Researcher: The binder covers a mostly helical face of the Hpt domain-containing protein from Panacagrimonas perspica, where acidic side chains lie beside methionines and a tyrosine.

The target sequence is: MTAKPTTPQPASVTSPSADFRPEMLAPLVAMYEAEGARELAETMRDDLPRQRADFALALDKKDRVSCARVAHSLKSEVRMVAADALGHALESAERDLREANFDEGVAAMPDLLDRCGALFGKLCEAANA

The starting binder, a 63-residue minibinder, is: MPSAAERRAREEEREIRKRLVRIVLDIMRNPPDFDEALELAAEIYREEMAEVRRLLRLRRRRQ

A model of the two together, with the target as the first chain:
């Protein structure tokens, strides 16, 4: 059976994020106003699939520099909202990916990408409230 | 209710904001210095948005 009725979905519900704090949006609004902060959060959320794909491609090529660059970019993005624990974890993964601990860095990245996605989703939810 | 001209101006501003946000993220994703990048990205966004809003206001006055 392939046909199914479509029920209207309620407003989008994002995944929980232990990294998200409600006050994170205020510095973005101070720098970019409400509309800029919203657009920034949405862009970070919407770019994450490309960043996942960039990491996967770099990993398939065993390109350590490009793997580490993805972690570096995400570290900078989460630092803009002072997500300190996630930022430190991304910094450690970046270092591992560039250095002798490549396998450890690779092992850490799936969870870190998921945490970034949940954080960016919560930021979008807050920016659209 | 906003006029058709006001809706078009808001849509145009939104599209420009999307492009400026991409520039902000490009600056932030590859910084030699996070604090310098943060300051530069915010300054570029503020200055360019102010100029865009000024030009859109001038165009409305000519209509």
């Amino acid at each position: 059976m392939t046909a199914k009725p479509t029920t209207p979905q309620p407003a989008s519900v994002t995944s929980p994020s232990a990294d998200f704090r409600p006050e994170m949006l205020a510095p973005l609004v101070a720098m970019y106003e409400a509309e800029g902060a919203r657009e920034l959060a949405e862009t970070m959320r919407d770019d994450l699939p490309r960043q996942r794909a960039d990491f996967a491609l770099a990993l398939d090529k065993k390109d350590r520099v490009s793997c580490a660059r993805v972690a570096h970019s995400l570290k900078s993005e989460v630092r803009m909202v002072a997500a300190d624990a996630l930022g430190h974890a991304l910094e450690s993964a970046e270092r591992d990916l560039r250095e002798a601990n490549f396998d450890e860095g690779v092992a850490a990245m799936p969870d870190l990408l998921d945490r970034c996605g949940a954080l960016f989703g919560k930021l979008c939810e807050a920016a659209n409230a | 209710m906003p006029s058709a001209a006001e809706r078009r101006a808001r849509e145009e501003e939104r599209e420009i904001r999307k492009r400026l946000v991409r520039i902000v993220l490009d600056i932030m994703r590859n910084p030699p210095d996070f604090d310098e990048a943060l300051e530069l990205a915010a300054e570029i966004y503020r200055e360019e948005m102010a100029e865009v809003r000024r030009l859109l206001r001038l165009r409305r006055r000519r209509q």

Modeller: Its two helices both reach that face. All structures and outcomes here are computed, and none has been checked by experiment.

Researcher: Does a mutant with R22H and Y45V bind better or worse than the start?

Modeller: Far worse, by prediction. In the first helix, R22 forms a salt bridge with target D47; in the second, Y45 rests on target Y32. The mutant has no reliable placement, and neither mutation can be blamed alone.

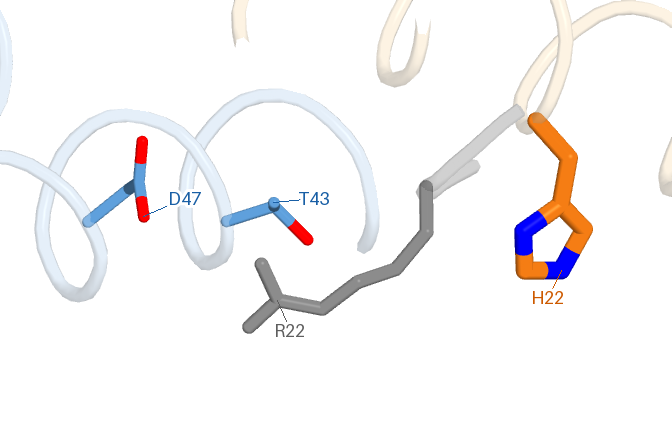
R22H near target T43 and D47, with the old side chain gray, the new one orange and target residues blue. Throughout, dashed lines are the polar contacts of just the one model drawn; the text goes by what most predictions agree on, which may be fewer bonds.

Researcher: Would I regret ordering K18L with Y45P?

Modeller: Probably; predicted binding falls sharply, with no dependable pose. K18 normally lies against target E39. Proline removes the ring that meets target Y32 and may distort the second helix, though either mutation could be responsible.

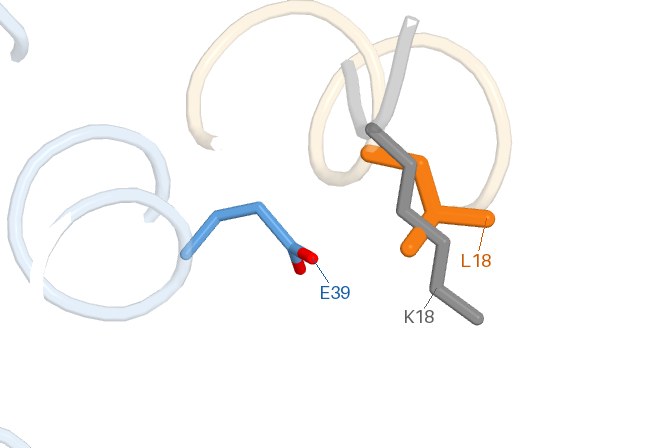
K18L beside target E39, with the mutant laid onto the earlier design's pose.

Researcher: What is predicted for F34Q?

Modeller: Decline, and a steep one. F34, early in the second helix, packs against target S76, R79 and M80. Glutamine keeps only S76, hydrogen-bonding to its backbone. Binder R29 gains a backbone hydrogen bond with target H72, but binder L25 and L38 lose target E77 and M80 respectively. The polar bonds apparently cannot replace that packing.

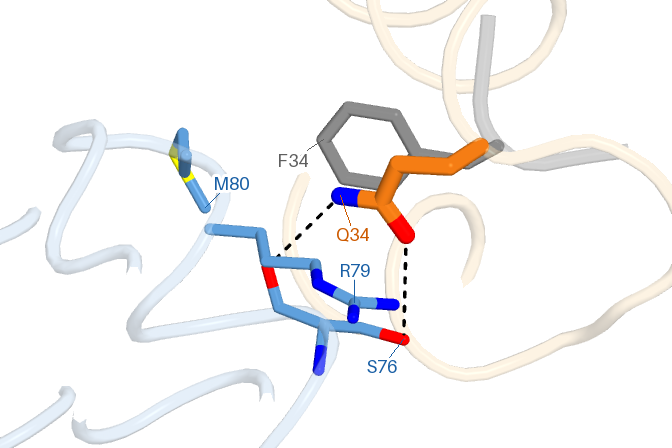
F34Q with target S76, R79 and M80.

Researcher: Does F34H strengthen or weaken the complex?

Modeller: It weakens the modelled complex greatly. Histidine still meets target S76 and R79 but misses M80, and binder R22 comes near the like charge of target R50. A smaller, polar ring seems a poor partner for the methionine.

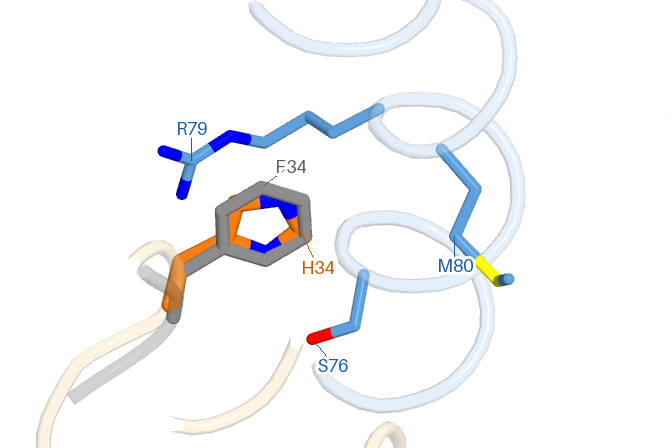
F34H with target S76, R79 and M80.

Researcher: What would you anticipate from R17E?

Modeller: A large drop in predicted binding. R17, in the first helix, lies against target E35, G36 and E39. With glutamate there is no convincing pose, plausibly because those two acids repel it.

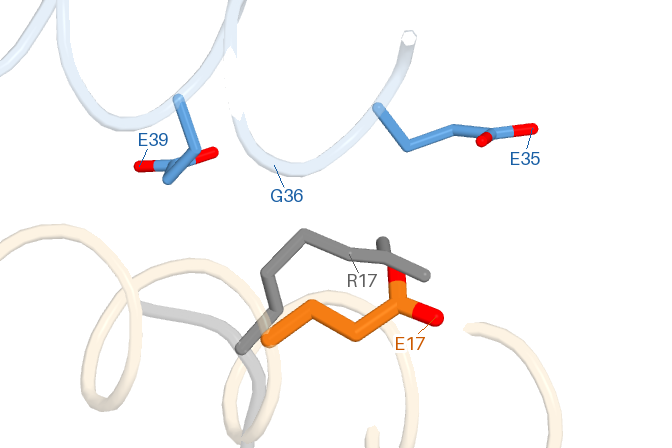
R17E near target E35, G36 and E39, with the mutant laid onto the earlier design's pose.

Researcher: Would V21M with F34K tighten the grip?

Modeller: No, the predicted grip is much weaker and the pose uncertain. V21 nestles against target E39, L40 and T43, where methionine may be too long. Lysine would replace the ring with a positive charge near target R79. Their effects cannot be separated.

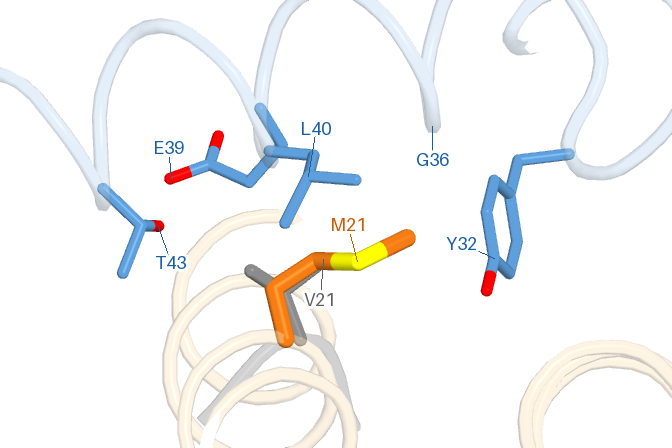
V21M among target Y32, G36, E39, L40 and T43.

Researcher: Is R17I better or worse than the running best, still our starting design?

Modeller: Better; predicted binding improves. Isoleucine keeps target E35 and E39 while dropping G36, and binder P31 gains a backbone hydrogen bond with target H72. A compact, uncharged side chain may suit the glutamates' carbon stems. This mutant becomes the running best.

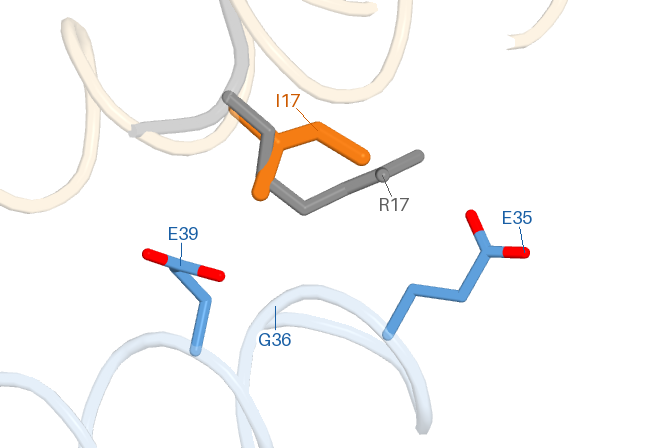
R17I with target E35, G36 and E39.

Researcher: Is adding R22P and V24M something I'd regret?

Modeller: Probably; computed binding is far poorer, and no trustworthy pose emerges. R22 pairs with target D47, and V24 touches target Y32. Proline could disrupt the first helix or methionine could crowd the tyrosine.

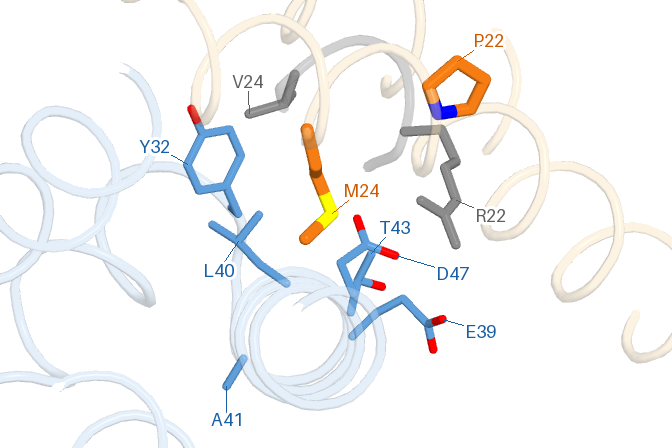
R22P and V24M near target Y32, E39, L40, A41, T43 and D47, with the mutant laid onto the earlier design's pose.

Researcher: What is your prediction for P31S with L40R?

Modeller: Improvement. In the binder's loop, serine keeps proline's backbone hydrogen bond with target H72. Binder position 40, in the second helix, has no lasting target contact before or after. The contacts don't explain the gain or single out either mutation. Both join R17I in the running best.

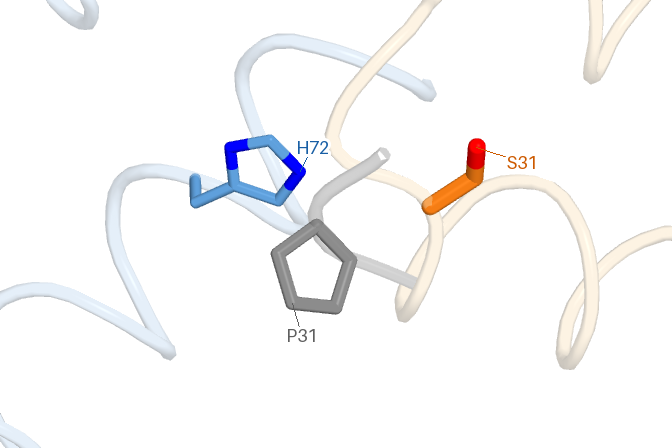
P31S beside target H72.

Researcher: Do N30T and E39A strengthen or weaken the complex?

Modeller: Neither, in the prediction. These binder positions, one in each helix, stay off the target with old or new side chains. The running best stands.

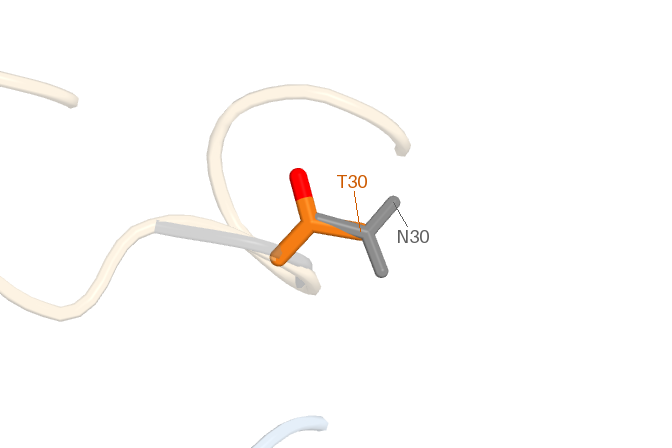
N30T, with no target residue close enough to draw.

Researcher: What do you expect from E11R with R14K?

Modeller: Essentially no change in predicted binding. Both are in the first helix, with position 11 clear of the target. R14 rests on target E35, which lysine only grazes, and binder R22 is no longer close to target R50. Neither mutation is kept.

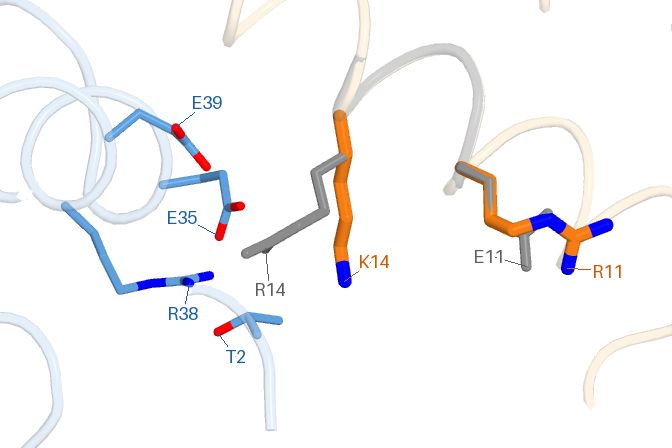
R14K and E11R with target T2, E35, R38 and E39.

Researcher: Would E43R with E47T improve the grip?

Modeller: No, modelled binding stays roughly where it is. Neither second-helix position engages the target either way, which may explain why removing their negative charges matters so little.

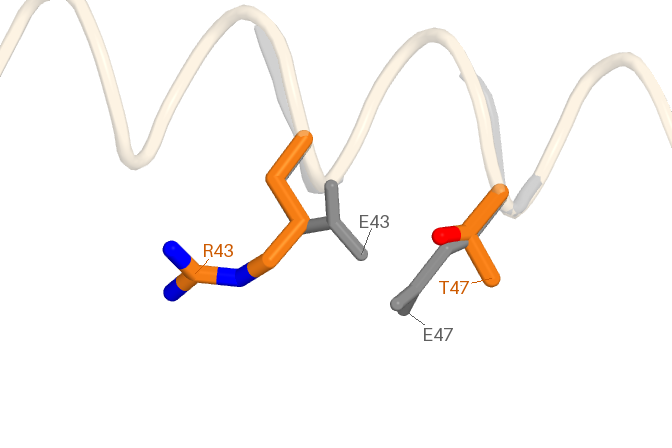
E43R and E47T, with no target residue close enough to draw.

Researcher: Does R46Q bind better or worse than the running best?

Modeller: About the same, by prediction. R46, in the second helix, has no stable target contact, whereas glutamine hydrogen-bonds to the backbone of target M31. That bond may only replace one to water, and the mutation is not kept.

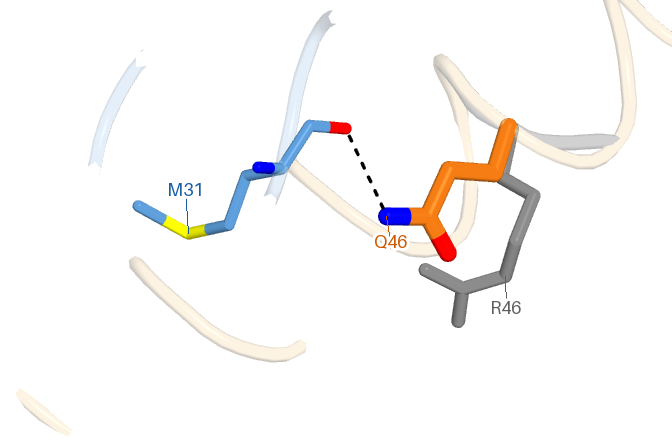
R46Q beside target M31.

Researcher: Would I regret E43R paired with I44V?

Modeller: Not really; predicted binding is about unchanged. Reversing one charge and trimming its neighbour leaves both binder positions without a persistent target contact, as before.

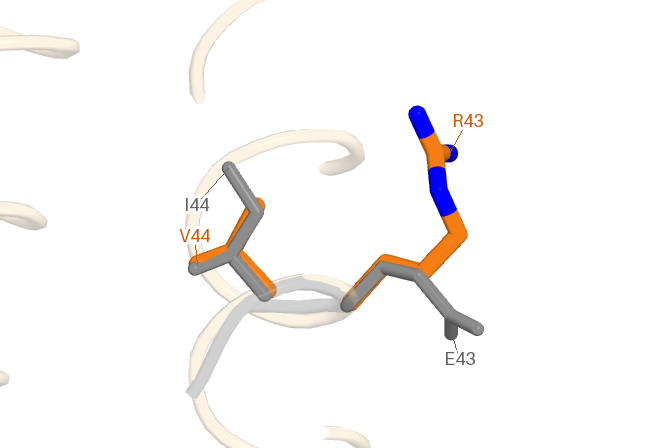
E43R and I44V, with no target residue close enough to draw.

Researcher: Sum up the predicted effect of L58A with R60A.

Modeller: None to speak of. They lie near the binder's C-terminus, off the interface, so the helix-friendly alanines remove no steady contact and add none.

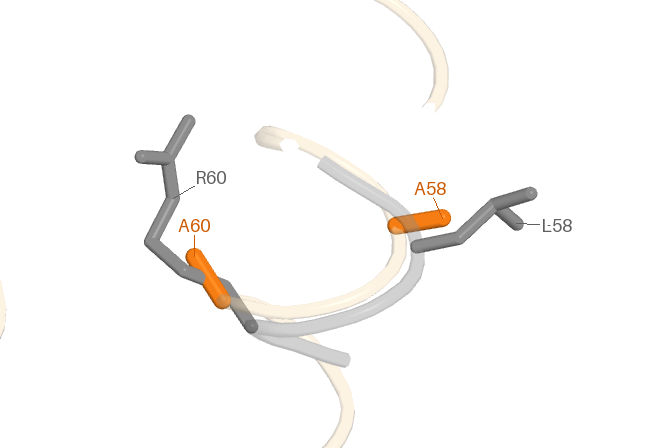
L58A and R60A, with no target residue close enough to draw.

Researcher: Does A41S strengthen or weaken the complex?

Modeller: It does neither in the model. Binder A41 only brushes target Y32, as does serine, whose hydroxyl appears to add nothing useful.

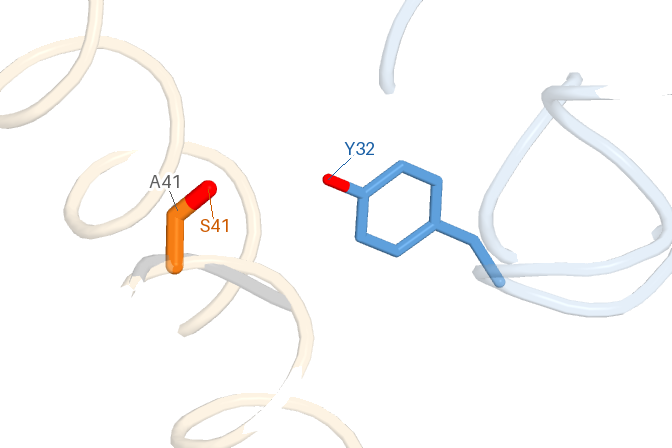
A41S beside target Y32.

Researcher: What outcome would you anticipate for R22E?

Modeller: Almost no change in computed binding. R22 pairs with target D47 but also sits near positively charged target R50. Glutamate engages neither, so lost attraction and relieved repulsion may cancel. This suggests the missing bridge alone doesn't explain the R22H and R22P double mutants. The running best keeps arginine.

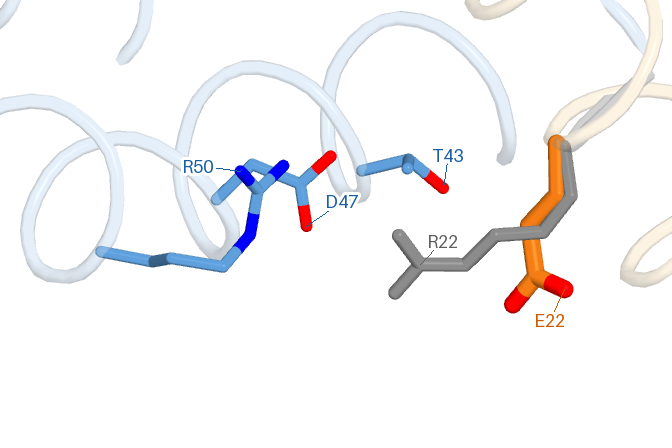
R22E near target T43, D47 and R50.

Researcher: Would A42V firm up the grip?

Modeller: No, predicted binding stays about level. Valine packs against target M31 and Y32, which alanine just skims in the running best, and binder R46 gains hydrogen bonds to the backbone of target A30 and M31. The added contacts bring no clear benefit, so it is not kept.

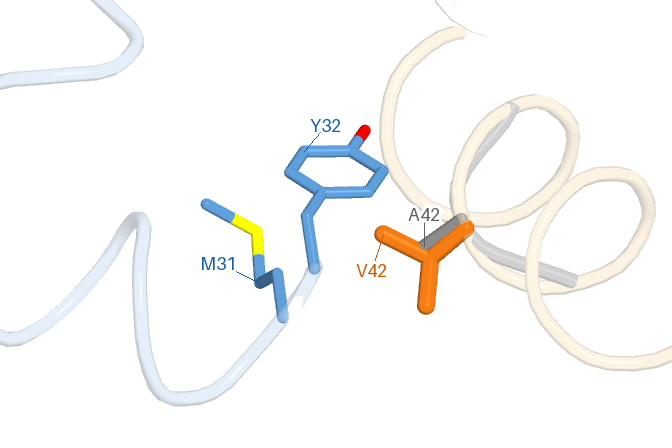
A42V with target M31 and Y32.

Researcher: Which design comes out best overall?

Modeller: The one with R17I, P31S and L40R. Its interface is confidently modelled, and it is predicted to bind better than the start.

Its sequence is: MPSAAERRAREEEREIIKRLVRIVLDIMRNSPDFDEALERAAEIYREEMAEVRRLLRLRRRRQ

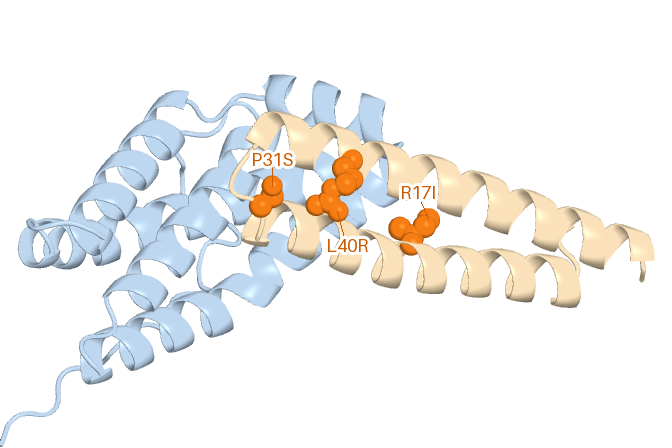
The final complex, with the target pale blue, the binder pale orange and side chains that differ from the start as orange spheres.

Researcher: What does this target want from a binder?

Modeller: The predictions favor phenylalanine at binder position 34, against target S76, R79 and M80, and isoleucine at 17, against target E35 and E39. They also favor S31 and R40 in the binder, taken as a pair.

The modelled interface further rests on nonpolar packing: binder V21 and L25 on target L40 and T43, binder M28 and L38 on target M80, and binder V24 and Y45 on target Y32. Binder R29 forms salt bridges with target D47 and E77, and binder R53 with target E33. None of these binder residues is mutated alone, so their individual importance is uncertain. The bridge from binder R22 appears dispensable.

The predictions argue against polar replacements at 34 and a negative charge at 17. Prolines within the helices, methionine at 21 or 24, and loss of Y45 also call for caution, though that evidence comes only from double mutants.